# Tuning a nanobody against a Glaciecola phosphate-binding protein

The target is the substrate-binding protein of a phosphate ABC transporter from Glaciecola sp., or possibly one domain of it. The site is a helical stretch and the loop that follows it.

Target sequence: MPLVLAVHQDNEISSLDKKDVIDIYMGRYSTFPNGQIAKPVDFPTNSIERTTFYQALVGKTERKINAYWSRLLFSGRATPPLEASSKQAVIDLLGESTLIYIHKGDITKEMKIVYQL

Starting nanobody (VHH): QVQLQESGGGLVAAGGSLRLSCAASGNNFKIDEMGWYRQAPGKERELVASISSGGSTKYADSVKGRFTISRDNAKNTVYLAMASLKPEDTAVYYCAALAYVFDGDNRDYYELKVYWGQGTQVTVSS

Predicted structure:
Amino acid sequence: MPLVLAVHQDNEISSLDKKDVIDIYMGRYSTFPNGQIAKPVDFPTNSIERTTFYQALVGKTERKINAYWSRLLFSGRATPPLEASSKQAVIDLLGESTLIYIHKGDITKEMKIVYQL
Amino acid sequence: QVQLQESGGGLVAAGGSLRLSCAASGNNFKIDEMGWYRQAPGKERELVASISSGGSTKYADSVKGRFTISRDNAKNTVYLAMASLKPEDTAVYYCAALAYVFDGDNRDYYELKVYWGQGTQVTVSS
């Protein structure tokens, strides 16, 4: 089942390209392309969704992603995505500013797909 | 795992000096960068100074010219020499280390983590 990127149905963003998703999830930008605040959400550490997501997005293991964030946090340069405690928590964190990844089969009526991995 | 032990905090009059020390210990690690953060009451923790294994330093603007960070690589120890102290420097000072932690002798398989000391209080009286 492929992973997709989703926002809330009411979000003005209707599509993102791969570069937009990378820029937001890797902390290069704190906004969607339209200038609105973007709050990326991660699945729990060591979850299949999280491991699959970063491998597909940037070709990196979760360990290498964690190292990337350790360097940025030490320097005070960026804030990592908010880590959800479960799949249900990812769904519950969906709000007007959030960006999530999730399996296409788990998309709800409140979600709008903006990119497919 | 890496353990960090701070020392050197205390009470000092404004204009005075203190020297903080922090030693890293543990197994199967290599320090990439060490530094000092501080957290004053009601404020967020902020970077004060950092130093890389190669000796490159960074300082917060508020401490430039007054604080000097240095490092003894053989001892995995970082020092913060604080001079011309002001009441606004009052805070808990935390040692921090960015370290590679290796799985046995396999240098290609590592985690890069930030480690924190317990903190040492610096109080500057007016």

Numbering runs sequentially along each chain, not by an antibody scheme. Initially, the binder's CDR3 lies against target Arg63, Ala67, Ser70 and Arg71, while binder Glu33, Tyr37, Ala96, Leu98 and Val114 meet target Phe74. All structures and outcomes here are computed predictions, not measurements. Each trial is compared with the reference, meaning the best design so far.

## 1. Leu112Ile

Leu112Ile in CDR3 is predicted to be strongly deleterious. The leucine rests against target Ala67 and Arg71, and its backbone hydrogen-bonds to Ser70. The variant has no reliable docking arrangement. Isoleucine is just as hydrophobic but branches next to the backbone, which may disturb both the packing and the hydrogen bond.

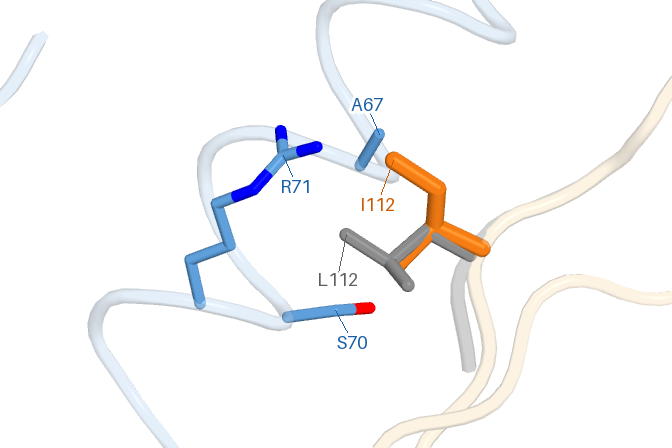
Leu112Ile overlaid on the reference pose near target Ala67, Ser70 and Arg71, with the old side chain gray, the new one orange and target residues blue. Throughout, dashed lines are the polar contacts of just the one model drawn; the text counts only contacts that most of the models share.

## 2. Glu33Asp and Tyr109Val

With Glu33Asp in CDR1 and Tyr109Val in CDR3, predicted binding is weaker. In the reference, Glu33 touches target Phe74 and Tyr109 lies against target Arg63. Aspartate has less carbon chain to offer the ring, and valine has less reach than tyrosine. The variant's placement is uncertain, and either could be responsible.

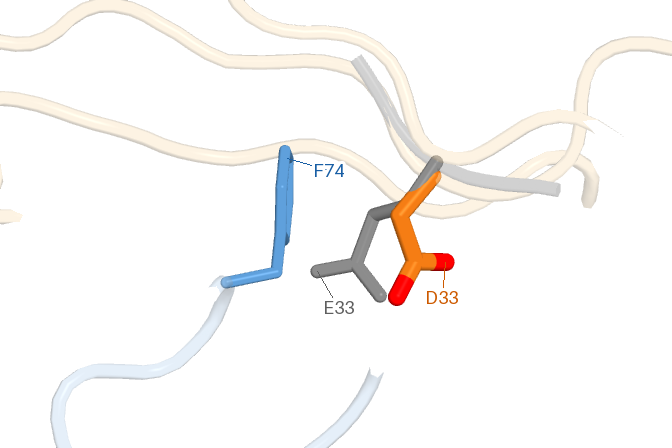
Glu33Asp overlaid on the reference pose beside target Phe74.

## 3. Glu33Ile and Glu111Trp

Pairing Glu33Ile with CDR3's Glu111Trp makes predicted binding much weaker, and no dependable pose emerges. Glu111 sits against target Arg63, so tryptophan replaces a complementary charge with a bulky ring. Isoleucine might also crowd target Phe74, but the effects cannot be separated.

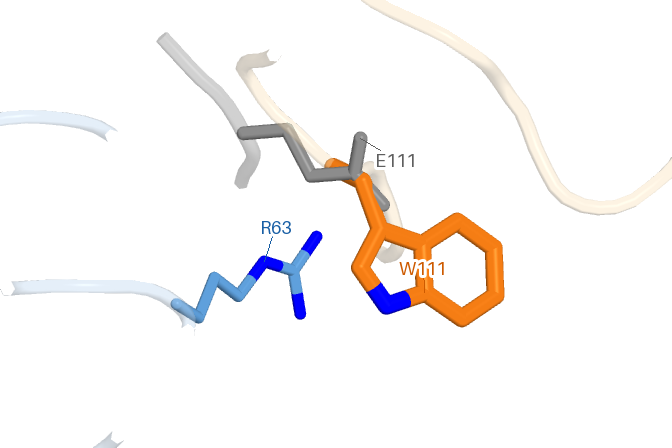
Glu111Trp beside target Arg63.

## 4. Arg107Ile and Tyr109Asp

The CDR3 pair Arg107Ile and Tyr109Asp is predicted to be deleterious. Arg107 has no consistent contact with the target, while Tyr109 leans on target Arg63. An acid beside arginine is chemically reasonable, but this variant cannot be placed with confidence, so the contacts do not explain the loss.

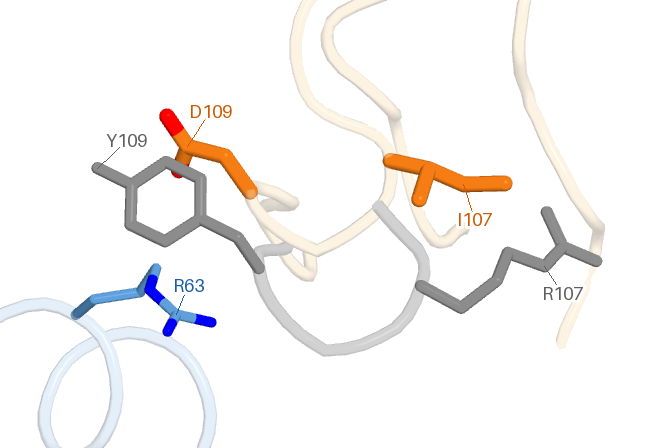
Tyr109Asp and Arg107Ile, shown with target Arg63.

## 5. Val114Trp

Predicted binding is far weaker with Val114Trp in CDR3. Valine fits against target Ser70 and Phe74, whereas the tryptophan variant finds no convincing pose. The indole is probably too large for a position so close to the helix.

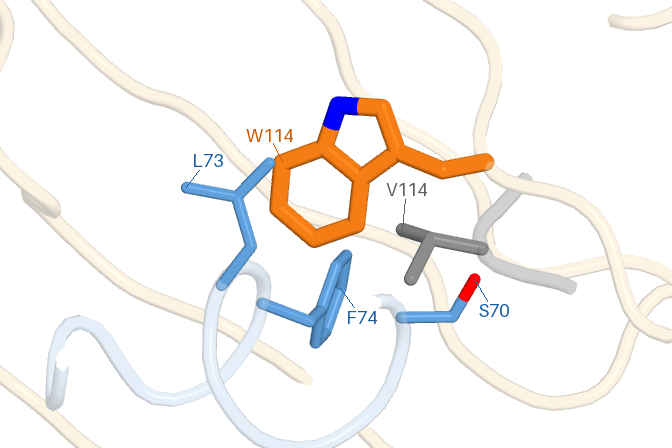
Val114Trp near target Ser70, Leu73 and Phe74.

## 6. Lys113Leu

Lys113Leu in CDR3 is predicted to be neutral, so the reference stays. Both side chains only graze target Ser70, which suggests that leucine has little surface to bury here. The backbone hydrogen bond from binder Tyr110 to target Arg63 disappears without an evident net cost.

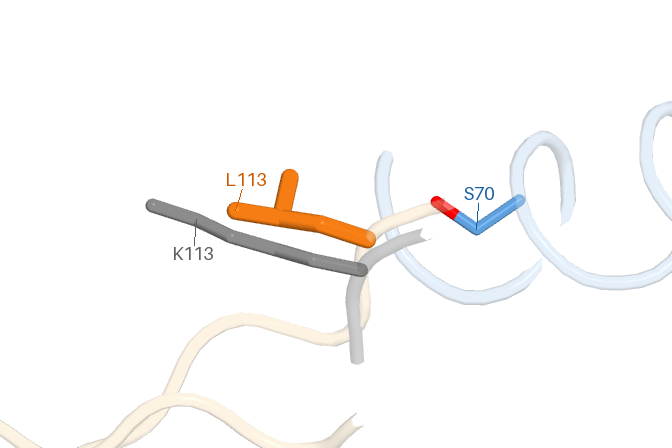
Lys113Leu beside target Ser70.

## 7. Ser50Phe

Ser50Phe in CDR2 is predicted to be deleterious. The serine just brushes target Phe74. A second aromatic ring could in principle stack there, but the variant has no trustworthy pose, suggesting too little room for one.

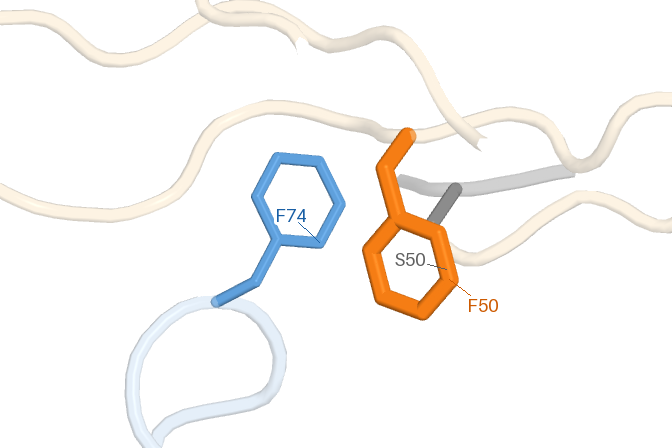
Ser50Phe beside target Phe74.

## 8. Glu33Ala and Leu98Thr

Glu33Ala together with CDR3's Leu98Thr is predicted to be beneficial, and this becomes the reference. Ala33 keeps the contact with target Phe74 without putting a charge beside the ring. Where Leu98 touched target Ser70, Arg71 and Phe74, Thr98 touches Ser70 and Leu73.

The binder also shifts. Its framework Tyr37 gains packing against target Leu73, Phe74 and Thr79. In exchange, binder Tyr100 loses its hydrogen bond to target Arg71, and binder Leu112 leaves Ala67 and Arg71. Smaller side chains plausibly let the binder settle around Leu73 and Phe74, though neither substitution can be credited alone.

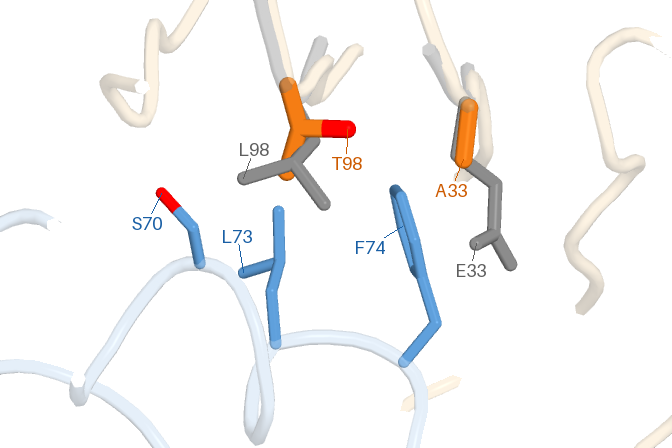
Leu98Thr and Glu33Ala near target Ser70, Leu73 and Phe74, with the old binder overlaid on the new pose.

## 9. Gly35Tyr and Ala97Met

Gly35Tyr in CDR1 plus Ala97Met in CDR3 gives much weaker predicted binding. Gly35 lies at the edge of contact with target Phe74, as Ala97 does with Leu73 and Phe74. Enlarging both leaves no reliable pose, perhaps because one or both take space needed for the fit around these target side chains.

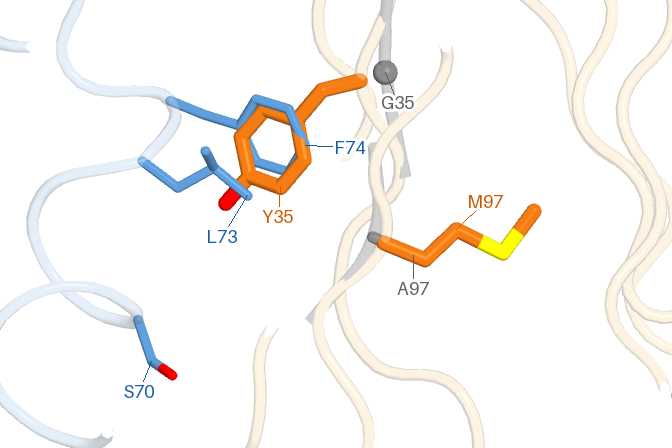
Gly35Tyr and Ala97Met overlaid on the reference pose near target Ser70, Leu73 and Phe74.

## 10. Ser50Lys and Tyr110Ile

The combination of Ser50Lys and CDR3's Tyr110Ile is predicted to be strongly deleterious. In this reference, Ser50 sits against target Phe74 and the Tyr110 backbone hydrogen-bonds to target Arg63. The variant's docking is unresolved. Lysine would bring length and charge next to the ring, while isoleucine could alter the loop's shape, and either might account for the loss.

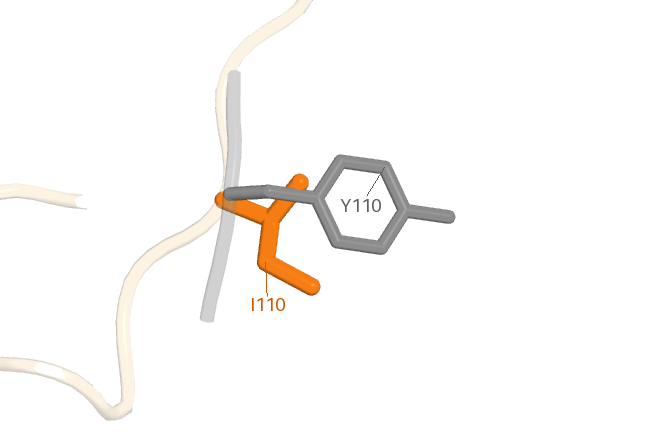
Tyr110Ile overlaid on the reference pose, with no target residue near enough to be drawn.

## 11. Tyr109Asp and Val114Ile

Predicted binding is stronger with Tyr109Asp and Val114Ile, and both are carried forward. Tyr109 has no lasting target contact in this reference, whereas Asp109 forms a salt bridge with target Arg63. Ile114 retains valine's contacts with target Trp69, Ser70 and Leu73, and its extra carbon may fill that space better.

In the framework, binder Glu44 gives up packing on target Ile37 and gains a salt bridge to Lys39, while binder Arg45 loses contact with target Thr79. The gain cannot be divided between the substitutions. Tyr109Asp also appears in the losing pair of trial 4, so its partner substitution or the surrounding pose likely matters.

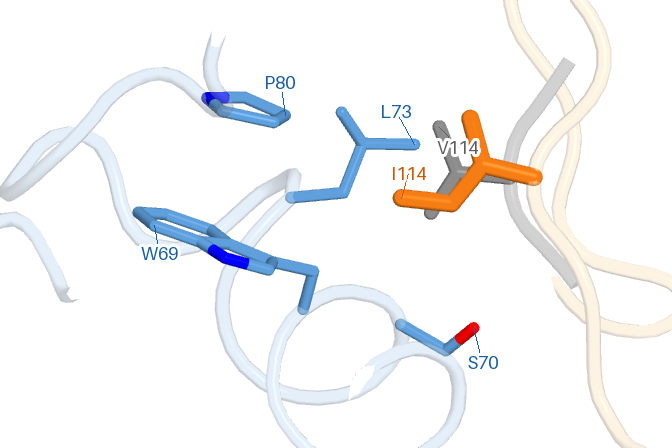
Val114Ile near target Trp69, Ser70, Leu73 and Pro80.

## 12. Ser50Gly

Ser50Gly is predicted to be beneficial and joins the reference. Serine presses against target Phe74, while glycine hardly reaches it. Less contact can be an advantage: removing the side chain may give the ring room or spare a hydroxyl from burial. That reading also fits the losses in the variants carrying phenylalanine or lysine here.

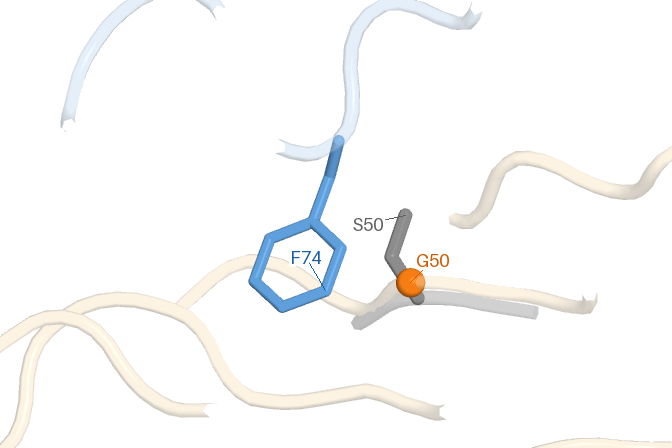
Ser50Gly beside target Phe74.

## 13. Gly50Ser and Asp103Gly

Combining Gly50Ser with Asp103Gly in CDR3 gives weaker predicted binding. The restored serine again meets target Phe74, while position 103 has no persistent target contact either way. Given trial 12, the serine is the likelier cause, although an effect of Gly103 on the loop cannot be excluded.

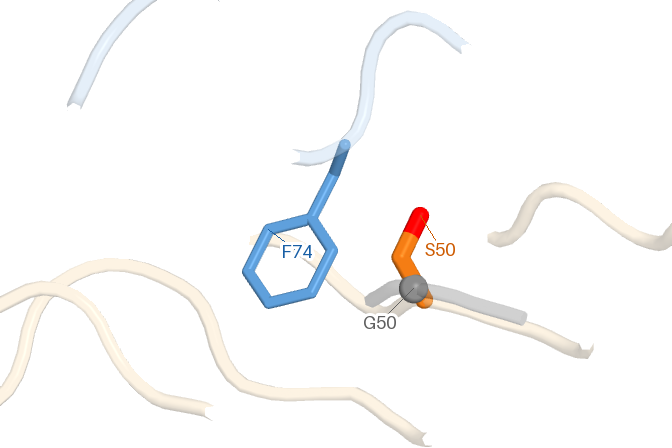
Gly50Ser beside target Phe74.

## 14. Gly35Arg

Gly35Arg is predicted to be highly deleterious. Glycine only skims target Phe74, and with arginine the complex has no credible pose. A long, charged side chain probably cannot be accommodated beside the ring.

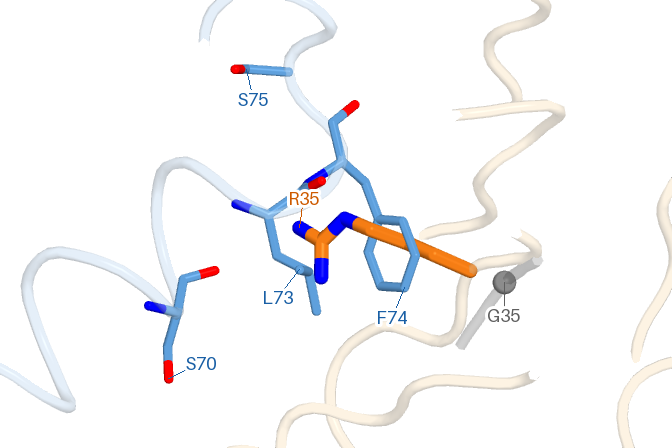
Gly35Arg overlaid on the reference pose near target Ser70, Leu73, Phe74 and Ser75.

## 15. Gly35Trp

With Gly35Trp, predicted binding is far weaker. Glycine's marginal contact with target Phe74 gives way to a model with no reliable placement. Tryptophan is uncharged, so size is the simplest explanation shared with the arginine and tyrosine variants. Gly35 seems useful for the space it leaves.

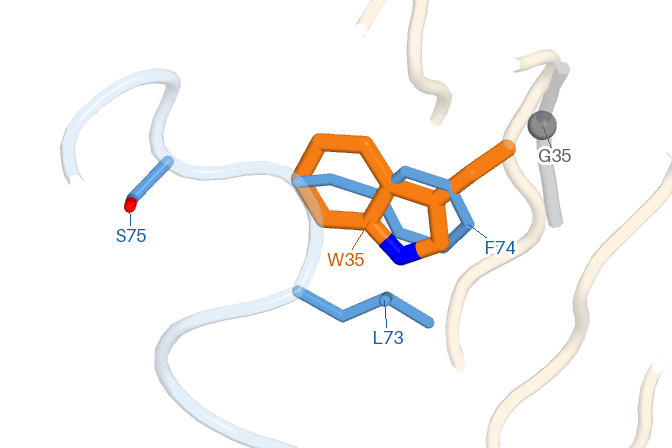
Gly35Trp overlaid on the reference pose near target Leu73, Phe74 and Ser75.

## The resulting design and what the target wants

The best design is the one from trial 12, carrying Glu33Ala, Ser50Gly, Leu98Thr, Tyr109Asp and Val114Ile. Its predicted binding is much stronger than that of the start, though the modelled interface is only moderately confident.

Final sequence: QVQLQESGGGLVAAGGSLRLSCAASGNNFKIDAMGWYRQAPGKERELVAGISSGGSTKYADSVKGRFTISRDNAKNTVYLAMASLKPEDTAVYYCAATAYVFDGDNRDDYELKIYWGQGTQVTVSS

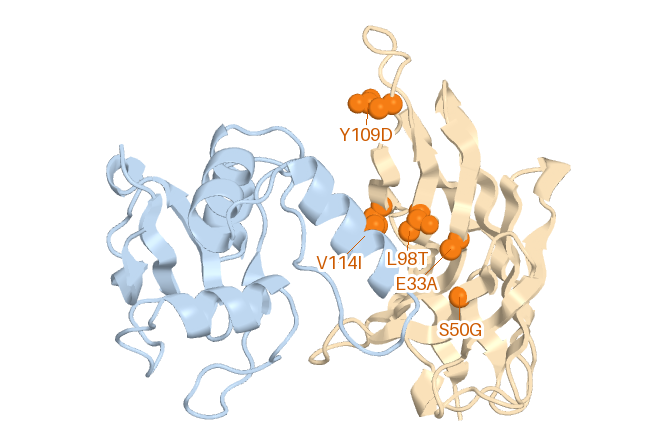
The whole final complex, with the target pale blue, the binder pale orange and side chains that differ from the start as orange spheres.

The predictions favor a roomy, largely nonpolar cradle for target Phe74. Binder Ala33, Tyr37, Leu47 and Ala96 line it, with glycines at 35 and 50 apparently leaving clearance. Target Leu73 is met by binder Thr98, Ile114, Trp116 and Tyr37, which also hydrogen-bonds to its backbone.

Along the helix, the favored binder residues are a compact one at 98, leucine at 112 against target Ser70, and a medium-sized aliphatic one at 114. Acidic side chains suit the basic edges of the site: binder Asp109 and Glu111 at target Arg63, and binder Glu44 at target Lys39. The preferences at 33, 98, 109, 111 and for isoleucine at 114 rest on paired substitutions, so they are less certain.

The predictions argue against bulky side chains at binder positions 35 and 50, tryptophan at 114 and isoleucine at 112. Around target Phe74, they favor making room over filling apparent gaps.